User: The target is a probable branched-chain-amino-acid aminotransferase from Alphaproteobacteria.

Target sequence: MERGLDLAISRMVRIPSYSVDPTLKNYHWLDLVKGQFDAYDVGADTALLLDTEGNIAEGPGFNIFTVKGTRLKTPAANVLPGITRQTVFDLCKEMRIDVAASTISPGALADSDEVFVTSTAGGIMPVTQIDTKRIANGQVGALTQKISDRY

Starting minibinder: HREDIEFRIRKLIFKIAILVQLLQRLREMIEEVGDEEEKEELREEIKRIERYLPKLYPELREAIRELSQ

In silico complex, binder last:
């Protein structure tokens, strides 16, 4: 619990990065601010966004990874692939850990054994609670720790 | 105990970075929108970040001080 982020899922929809309408992107940032403060109001650390299909996308300044068994997943579409996200892919290749970019539903996220986020500012940070529910046992996961140690 | 303080510092830096990025984006948006109602909404959210962001710096300084003890 003390070494994990607490996320709140936002009702804000992530606008695809290939959109050419700057107005849509601008509304995304305004609603992201509102979502971020709504997360603070419930005691969460930051907001997590869904895409237009209701699947997990990303949050402000970070990408998200899930672990189920020995396999890692991170959202494939509707995200900005960050430098730290790419570093995790490179490390997994070196460590022979199975990782894929794929669709992650809110249910699959909730059923994960481990969750972590990647950002330039924070590196690899475990997520131990989402919407007031613990991820697994609420502890930093073994694969998250192993990847963090190599990072 | 020391590692918990280190994570709290990382979390504070992460939160600060988020708010700085959001603030920068909102300030850029004001230059692009023409509608005064949209500008006023942006100003309100900019003020909200500007009031909240300075509260995180004392927390960060205190956590750093604790780590050095």
């Amino acid at each position: 619990m003390e070494r994990g982020l607490d996320l709140a899922i936002s009702r804000m929809v992530r606008i695809p990065s290939y959109s050419v309408d700057p107005t849509l992107k601008n509304y995304h940032w305004l609603d992201l601010v509102k979502g971020q403060f709504d997360a603070y109001d419930v005691g969460a650390d930051t907001a997590l966004l869904l895409d237009t299909e209701g699947n997990i996308a990303e949050g402000p300044g970070f990408n998200i990874f899930t672990v189920k068994g020995t396999r890692l997943k991170t959202p494939a579409a509707n995200v900005l692939p960050g430098i730290t996200r790419q570093t995790v892919f490179d490390l997994c290749k070196e460590m022979r850990i199975d990782v894929a970019a794929s669709t992650i539903s809110p249910g699959a996220l909730a059923d994960s054994d481990e969750v972590f986020v990647t950002s330039t500012a924070g590196g690899i940070m475990p997520v131990t609670q989402i919407d007031t529910k613990r991820i697994a046992n609420g502890q930093v996961g073994a694969l998250t720790q192993k990847i963090s140690d190599r990072y | 105990h020391r590692e918990d303080i280190e994570f709290r510092i990382r979390k504070l830096i992460f939160k600060i970075a988020i708010l700085v990025q959001l603030l920068q984006r909102l300030r850029e948006m004001i230059e692009e929108v023409g509608d005064e109602e949209e500008k006023e909404e942006l100003r309100e959210e900019i003020k909200r970040i500007e009031r909240y962001l300075p509260k995180l710096y004392p927390e960060l300084r205190e956590a750093i001080r604790e780590l050095s003890q």

Expert: All structures and binding outcomes here are computer predictions, not measurements.

User: What does Ala17→His + Met29→Ile + Leu56→Phe do in the first round?

Expert: Predicted affinity is higher, and this becomes the current lead. On the binder's first helix, His17 rests against target Ala121, which alanine only grazed, and Ile29 keeps methionine's contacts with target Asn26 and Trp29. On the second, Phe56 reaches target Tyr40, where leucine had no lasting contact. Fuller surface coverage may help, but no single edit can take the credit.

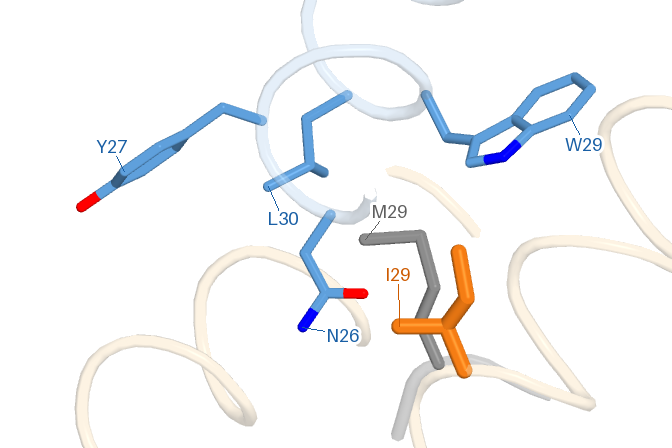
Met29→Ile beside target Asn26, Tyr27, Trp29 and Leu30, with the old side chain gray, the new one orange and target residues blue. Throughout, dashed lines are the polar contacts of just the one model drawn; the text counts only contacts that most of the models share.

User: How about Arg25→Lys + Glu38→Ile + Tyr52→Leu?

Expert: It comes out behind the current lead in the prediction. Lys25 still lies against target Trp29, while Ile38 loses glutamate's hydrogen bond to target Asn26. Leu52 keeps tyrosine's partners, target Phe37 and Tyr40, but offers them no aromatic ring. This round cannot separate the effects.

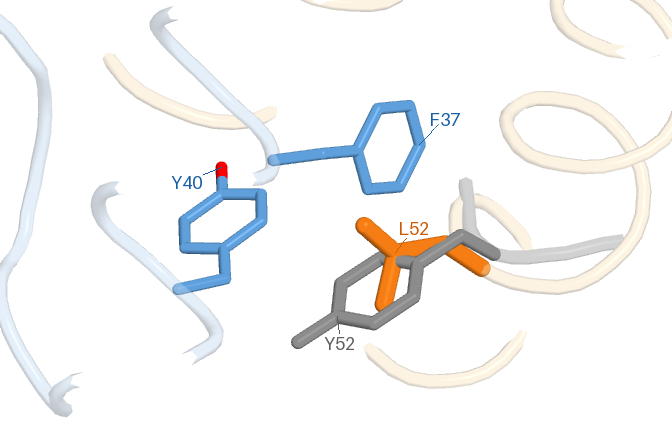
Tyr52→Leu with target Phe37 and Tyr40.

User: And Arg48→Leu, on the second helix?

Expert: That edit is predicted to be deleterious and is dropped. Both side chains touch target Phe37. Elsewhere, binder Leu19 gains contact with that ring, and binder Glu38 loses its hydrogen bond to target Asn26. Arginine's long, flat-ended, charged side chain may suit the aromatic ring better than a short hydrophobic one.

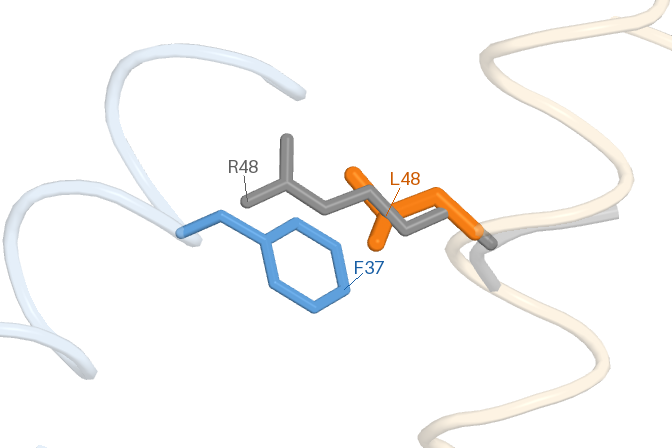
Arg48→Leu next to target Phe37.

User: What happens with Arg10→Lys, on the first helix?

Expert: Predicted affinity is essentially unchanged, so arginine stays. It hydrogen-bonds to the backbone of target Gly122 and Ile124 and lies against Met125. Lysine retains the Gly122 bond and the Met125 contact, suggesting that a long hydrogen-bond donor is enough even without the bond to Ile124.

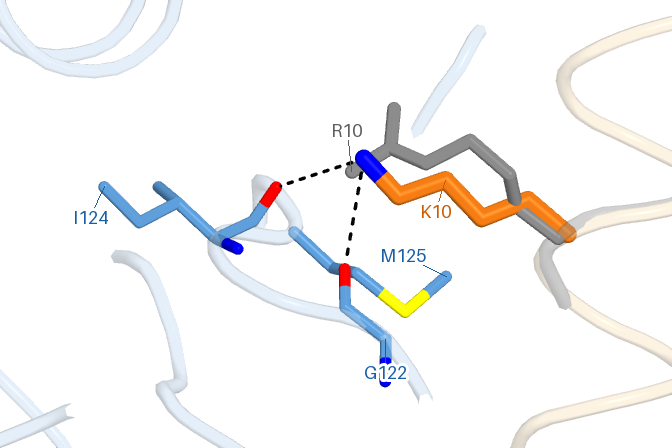
Arg10→Lys among target Gly122, Ile124 and Met125.

User: What about Glu41→Ile?

Expert: The edit is predicted to be neutral and is not kept. On the second helix, isoleucine preserves the contact with target Leu30 but gives up the salt bridge to target Lys34. That charge pair appears dispensable, or else the greasier contact compensates.

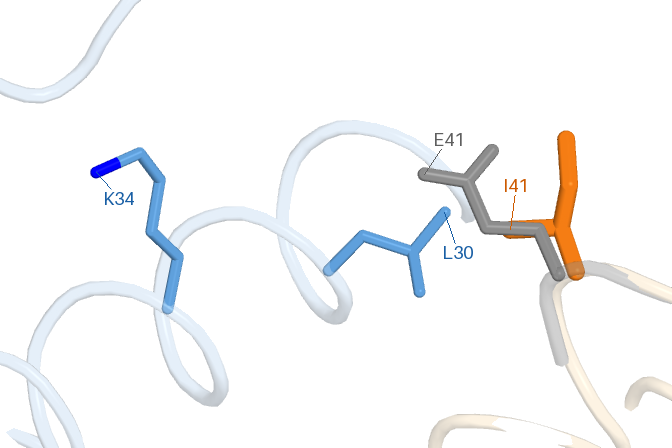
Glu41→Ile near target Leu30 and Lys34.

User: Where does Arg10→Ala + Lys11→Leu + Arg25→Phe land?

Expert: Far behind the current lead in the prediction. Ala10 loses the backbone hydrogen bonds to target Gly122 and Ile124. Leu11 still touches target Asp45 but loses lysine's salt bridge to it, along with the hydrogen bond to Gly4 and the contact with Leu5. Phe25 stays against target Trp29. Stripping the polar anchors from neighboring positions is a likely cause, though their shares are unknown.

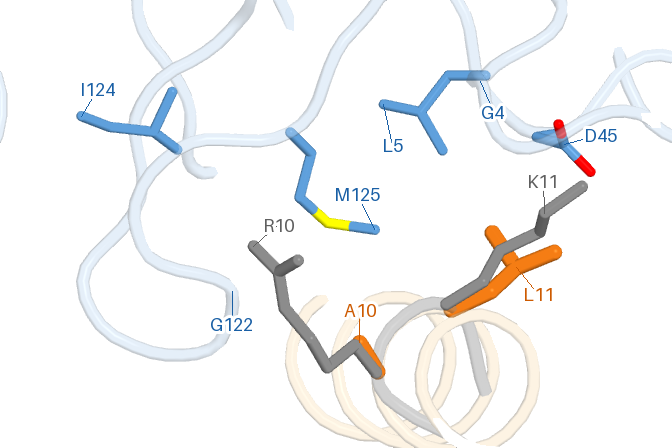
Lys11→Leu and Arg10→Ala with target Gly4, Leu5, Asp45, Gly122, Ile124 and Met125.

User: What does Asp4→Glu do, near the binder's N-terminus?

Expert: It makes no real difference to predicted affinity, and aspartate remains. The salt bridge to target Arg3 gives way to glancing contacts with Met1 and Arg3. A charge pair on this peripheral loop probably contributes little.

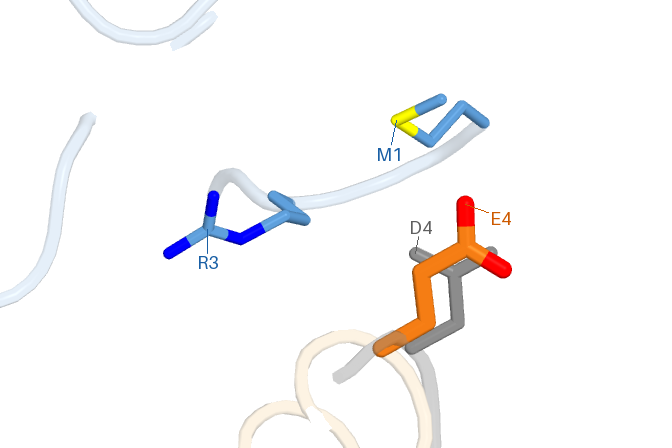
Asp4→Glu beside target Met1 and Arg3.

User: And Ile18→Phe, midway along the first helix?

Expert: Predicted affinity is much lower, so isoleucine stays. It sits against target Gln36 and Pro60, whereas the ring meets Leu32, Pro60 and Gly61. Binder Phe14, Leu19 and Leu22 lose contact with target Leu5, Tyr40 and Leu32, respectively. That spreading disruption suggests the ring is too bulky and unseats the helix.

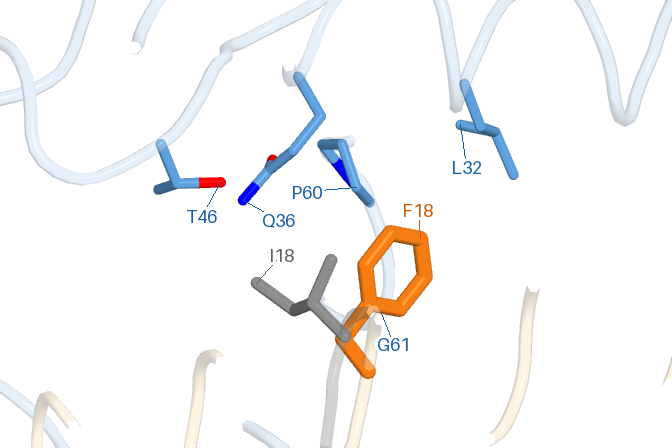
Ile18→Phe among target Leu32, Gln36, Thr46, Pro60 and Gly61.

User: How does Lys15→Leu fare?

Expert: It is predicted to be beneficial and joins the current lead. Leucine still touches target Asp45, without lysine's salt bridge, while binder Lys11 keeps its own bridge to that aspartate. Nearby, Lys11 gains target Met125, and binder Phe14 trades target Thr46 and Met125 for Gly122. A second positive charge may be redundant here, and leucine may let the helix settle better, though the contacts do not establish why.

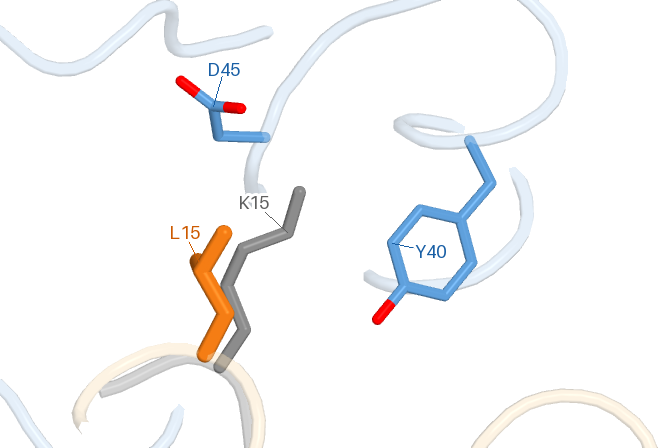
Lys15→Leu near target Tyr40 and Asp45.

User: What about Glu38→Ile by itself?

Expert: It comes out level with the current lead in the prediction and is set aside. The hydrogen bond to target Asn26 dwindles to a faint touch, while binder Glu45 picks up a salt bridge to target Lys34. The Asn26 bond therefore seems optional.

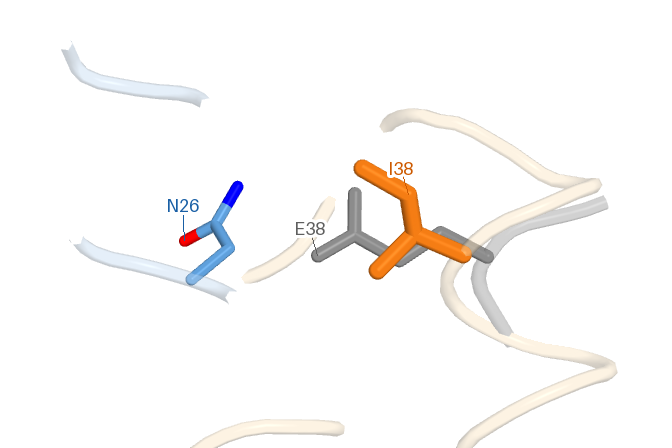
Glu38→Ile next to target Asn26.

User: What comes of Phe14→Met + Glu45→Ala + Tyr52→Leu?

Expert: Predicted affinity is lower, and none is kept. Met14 retains target Leu5, Phe62 and Gly122 but exchanges Ser119 for Met125. Ala45 leaves target Leu30 and Val33 for Phe37, and Leu52 again touches target Phe37 and Tyr40. Replacing rigid rings with nonaromatic side chains may fill these hydrophobic sites less well, although the smaller residue at 45 could also matter.

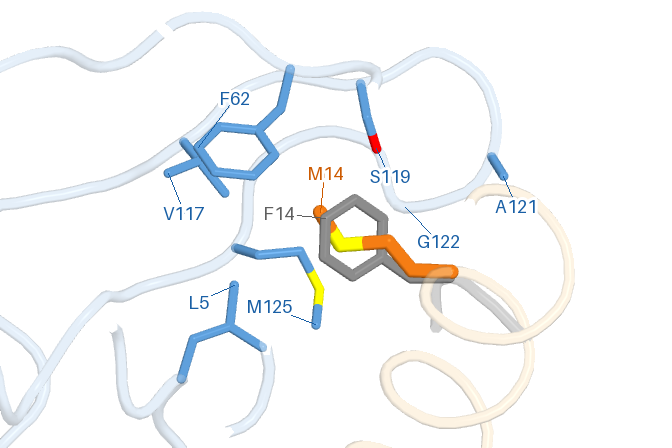
Phe14→Met with target Leu5, Phe62, Val117, Ser119, Ala121, Gly122 and Met125.

User: And Leu15→Lys + Leu22→Tyr + Leu26→Met?

Expert: This set is predicted to be deleterious, so the current lead stands. Lys15 restores the salt bridge to target Asp45. Tyr22 adds target Pro60 to leucine's contacts with Trp29 and Val33, and Met26 adds target Trp29 to Val33. Those additions bring no net gain, and undoing the favorable Leu15 could explain the decline on its own.

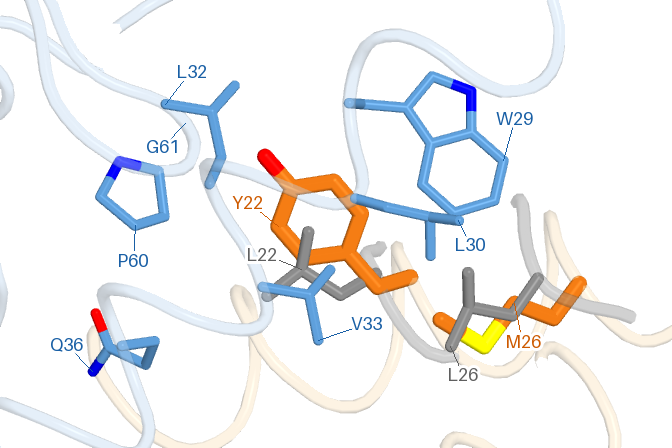
Leu22→Tyr and Leu26→Met with target Trp29, Leu30, Leu32, Val33, Gln36, Pro60 and Gly61.

User: How does Val20→Glu + Leu22→Tyr + Glu38→Ile compare?

Expert: It falls far behind in the prediction and is discarded. Binder position 20 makes no lasting target contact either way, and Ile38 swaps the bond to target Asn26 for contact with Tyr27. Tyr22 extends to target Leu32 and Pro60, while binder Arg10 and Lys11 lose target Met125. Since Ile38 alone is neutral, suspicion falls on crowding by tyrosine or on Glu20 disturbing the binder's fold.

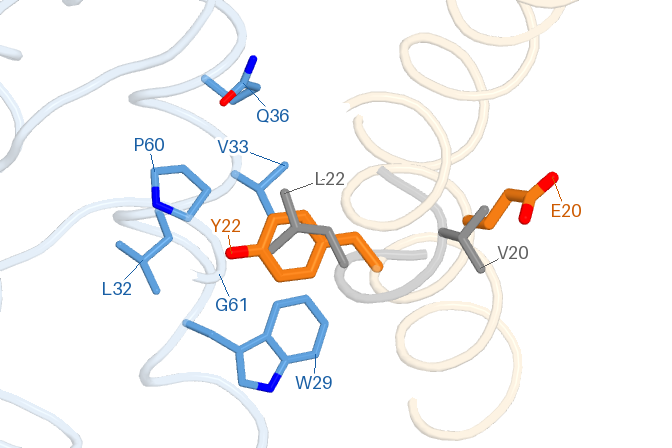
Leu22→Tyr and Val20→Glu, shown with target Trp29, Leu32, Val33, Gln36, Pro60 and Gly61.

User: What does Arg25→Lys do alone?

Expert: The edit is predicted to be neutral, and arginine is retained. Either long side chain lies against target Trp29. With Lys25 and Ile38 each neutral separately, Tyr52→Leu becomes the likeliest cause of the second round's decline, although that round used an earlier lead.

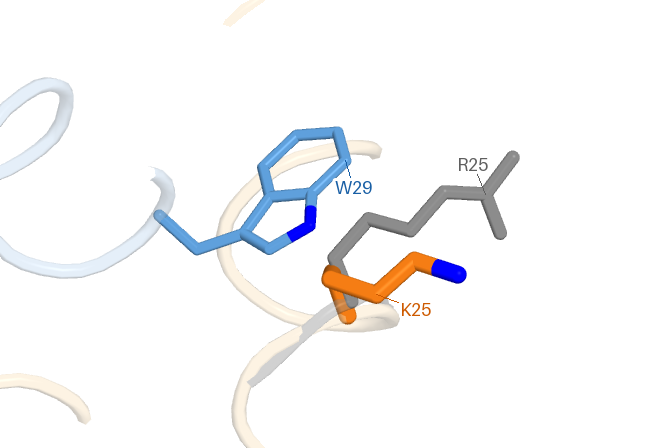
Arg25→Lys against target Trp29.

User: What about Leu22→Tyr + Glu36→Gly + Glu38→Ile?

Expert: Predicted affinity is much lower, leaving the current lead in place. Binder position 36 has no persistent target contact before or after, and Ile38 again moves to target Tyr27. Tyr22 once more reaches target Leu32 and Pro60, and binder Leu26 loses target Val33. Glycine could loosen the second helix, but every design with Tyr22 trails, which points to excess bulk there without isolating it.

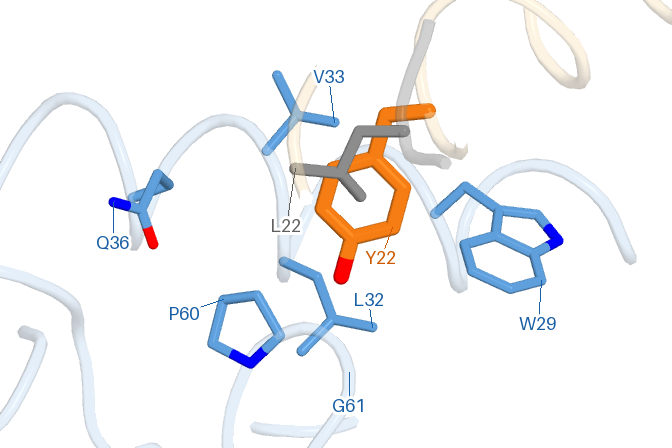
Leu22→Tyr among target Trp29, Leu32, Val33, Gln36, Pro60 and Gly61.

User: And Glu3→Val + Leu42→Arg + Glu45→Asp?

Expert: The combination comes out about even in the prediction and is not adopted. Val3, like glutamate, only brushes target Arg3. Arg42 keeps leucine's contact with target Leu30 but brings a positive charge close to Lys34. Binder Asp45 leaves target Leu30 and Val33, touches Phe37 and forms a salt bridge with Lys34. The attraction and repulsion may offset each other.

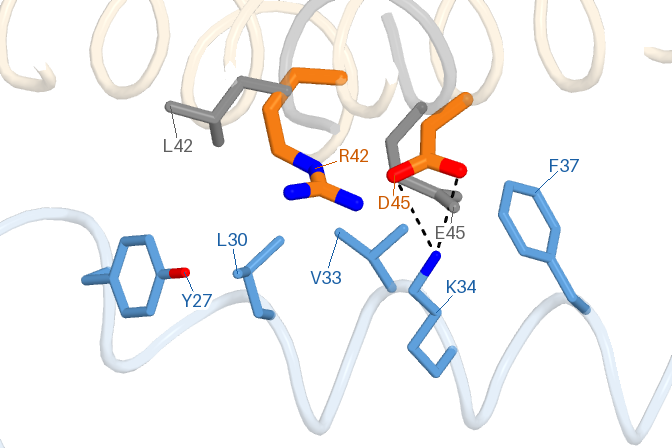
Glu45→Asp and Leu42→Arg with target Tyr27, Leu30, Val33, Lys34 and Phe37.

User: What happens with Phe14→Met + Leu15→Lys + Glu45→Ser?

Expert: It is predicted to be deleterious and is dropped. Met14 holds target Leu5 and Phe62 and gains Met125, but loses Ser119 and Gly122. Lys15 regains its bridge to target Asp45, and Ser45 shifts from target Leu30 and Val33 to Phe37. Both designs with Met14 trail, but both also shorten position 45, and this one removes Leu15, so the cause stays uncertain.

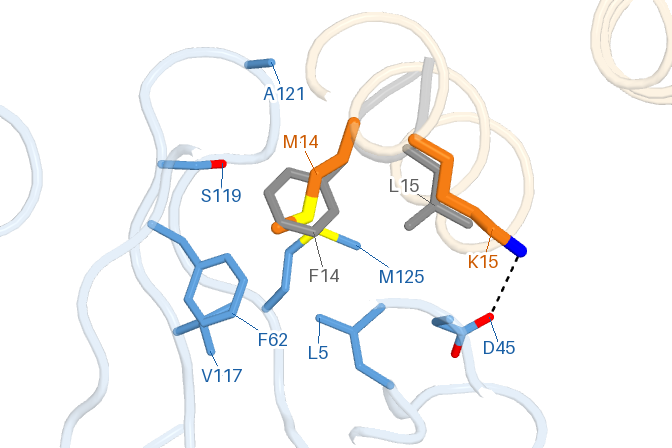
Phe14→Met and Leu15→Lys with target Leu5, Asp45, Phe62, Val117, Ser119, Ala121 and Met125.

User: How about Glu3→Tyr + Arg25→Trp + Val33→Asp?

Expert: Predicted affinity is lower, so these are not kept. Tyr3 makes fuller contact with target Arg3 and hydrogen-bonds to Gln145. Trp25 stays against target Trp29, but binder Leu22 loses that ring. In the binder's loop, Asp33 gives up valine's light touch on target Asn26. Tryptophan may displace Leu22, though the contacts offer no clear explanation.

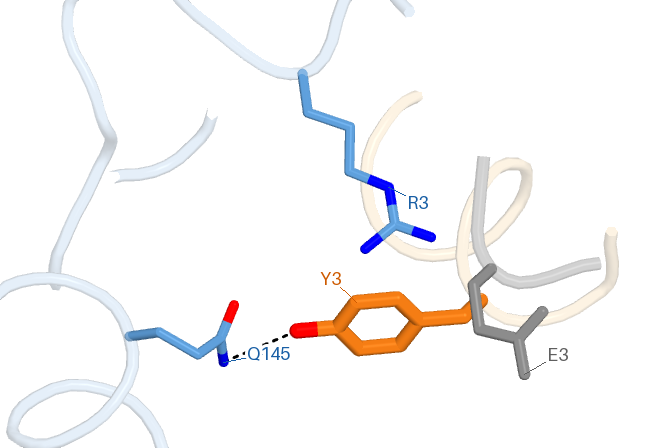
Glu3→Tyr near target Arg3 and Gln145.

User: Which design is best overall?

Expert: The one carrying Lys15→Leu + Ala17→His + Met29→Ile + Leu56→Phe. Its predicted affinity is much higher than the starting design's, and its interface is modelled with confidence, although Phe56's contact with target Tyr40 does not persist.

Final sequence: HREDIEFRIRKLIFLIHILVQLLQRLREIIEEVGDEEEKEELREEIKRIERYLPKFYPELREAIRELSQ

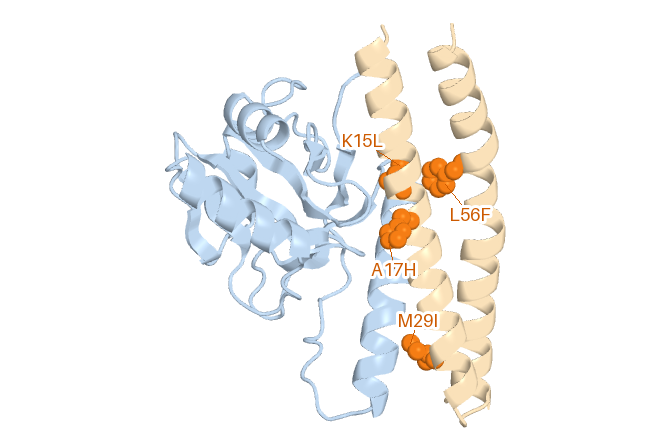
The whole final complex, with the target pale blue, the binder pale orange and side chains that differ from the start as orange spheres.

User: What does this target want from a binder?

Expert: The predictions favor a closely fitted, largely hydrophobic first helix with polar anchors at one end. Binder position 10 suits arginine or lysine, bonding to the backbone at target Gly122, and Lys11 pairs with target Asp45. Position 15 prefers leucine to another lysine. Phe14 covers target Leu5 and Phe62, while medium-sized aliphatic residues at 18 and 22 fit against target Pro60, Trp29 and Val33. His17 and Ile29 belong to the best design, though their individual value is unknown.

On the second helix, the predictions favor Arg48 against target Phe37 and, less certainly, an aromatic residue at 52 against Phe37 and Tyr40. The peripheral polar contacts at binder positions 4, 38 and 41 each appear replaceable.

They argue against phenylalanine at 18, leucine at 48 and probably tyrosine at 22. Methionine at 14 and removing the anchors at 10 and 11 together also look unfavorable, though only in combined edits. Extra bulk or another salt bridge does not reliably raise predicted affinity here, and preserving the fit of the first helix seems to matter more.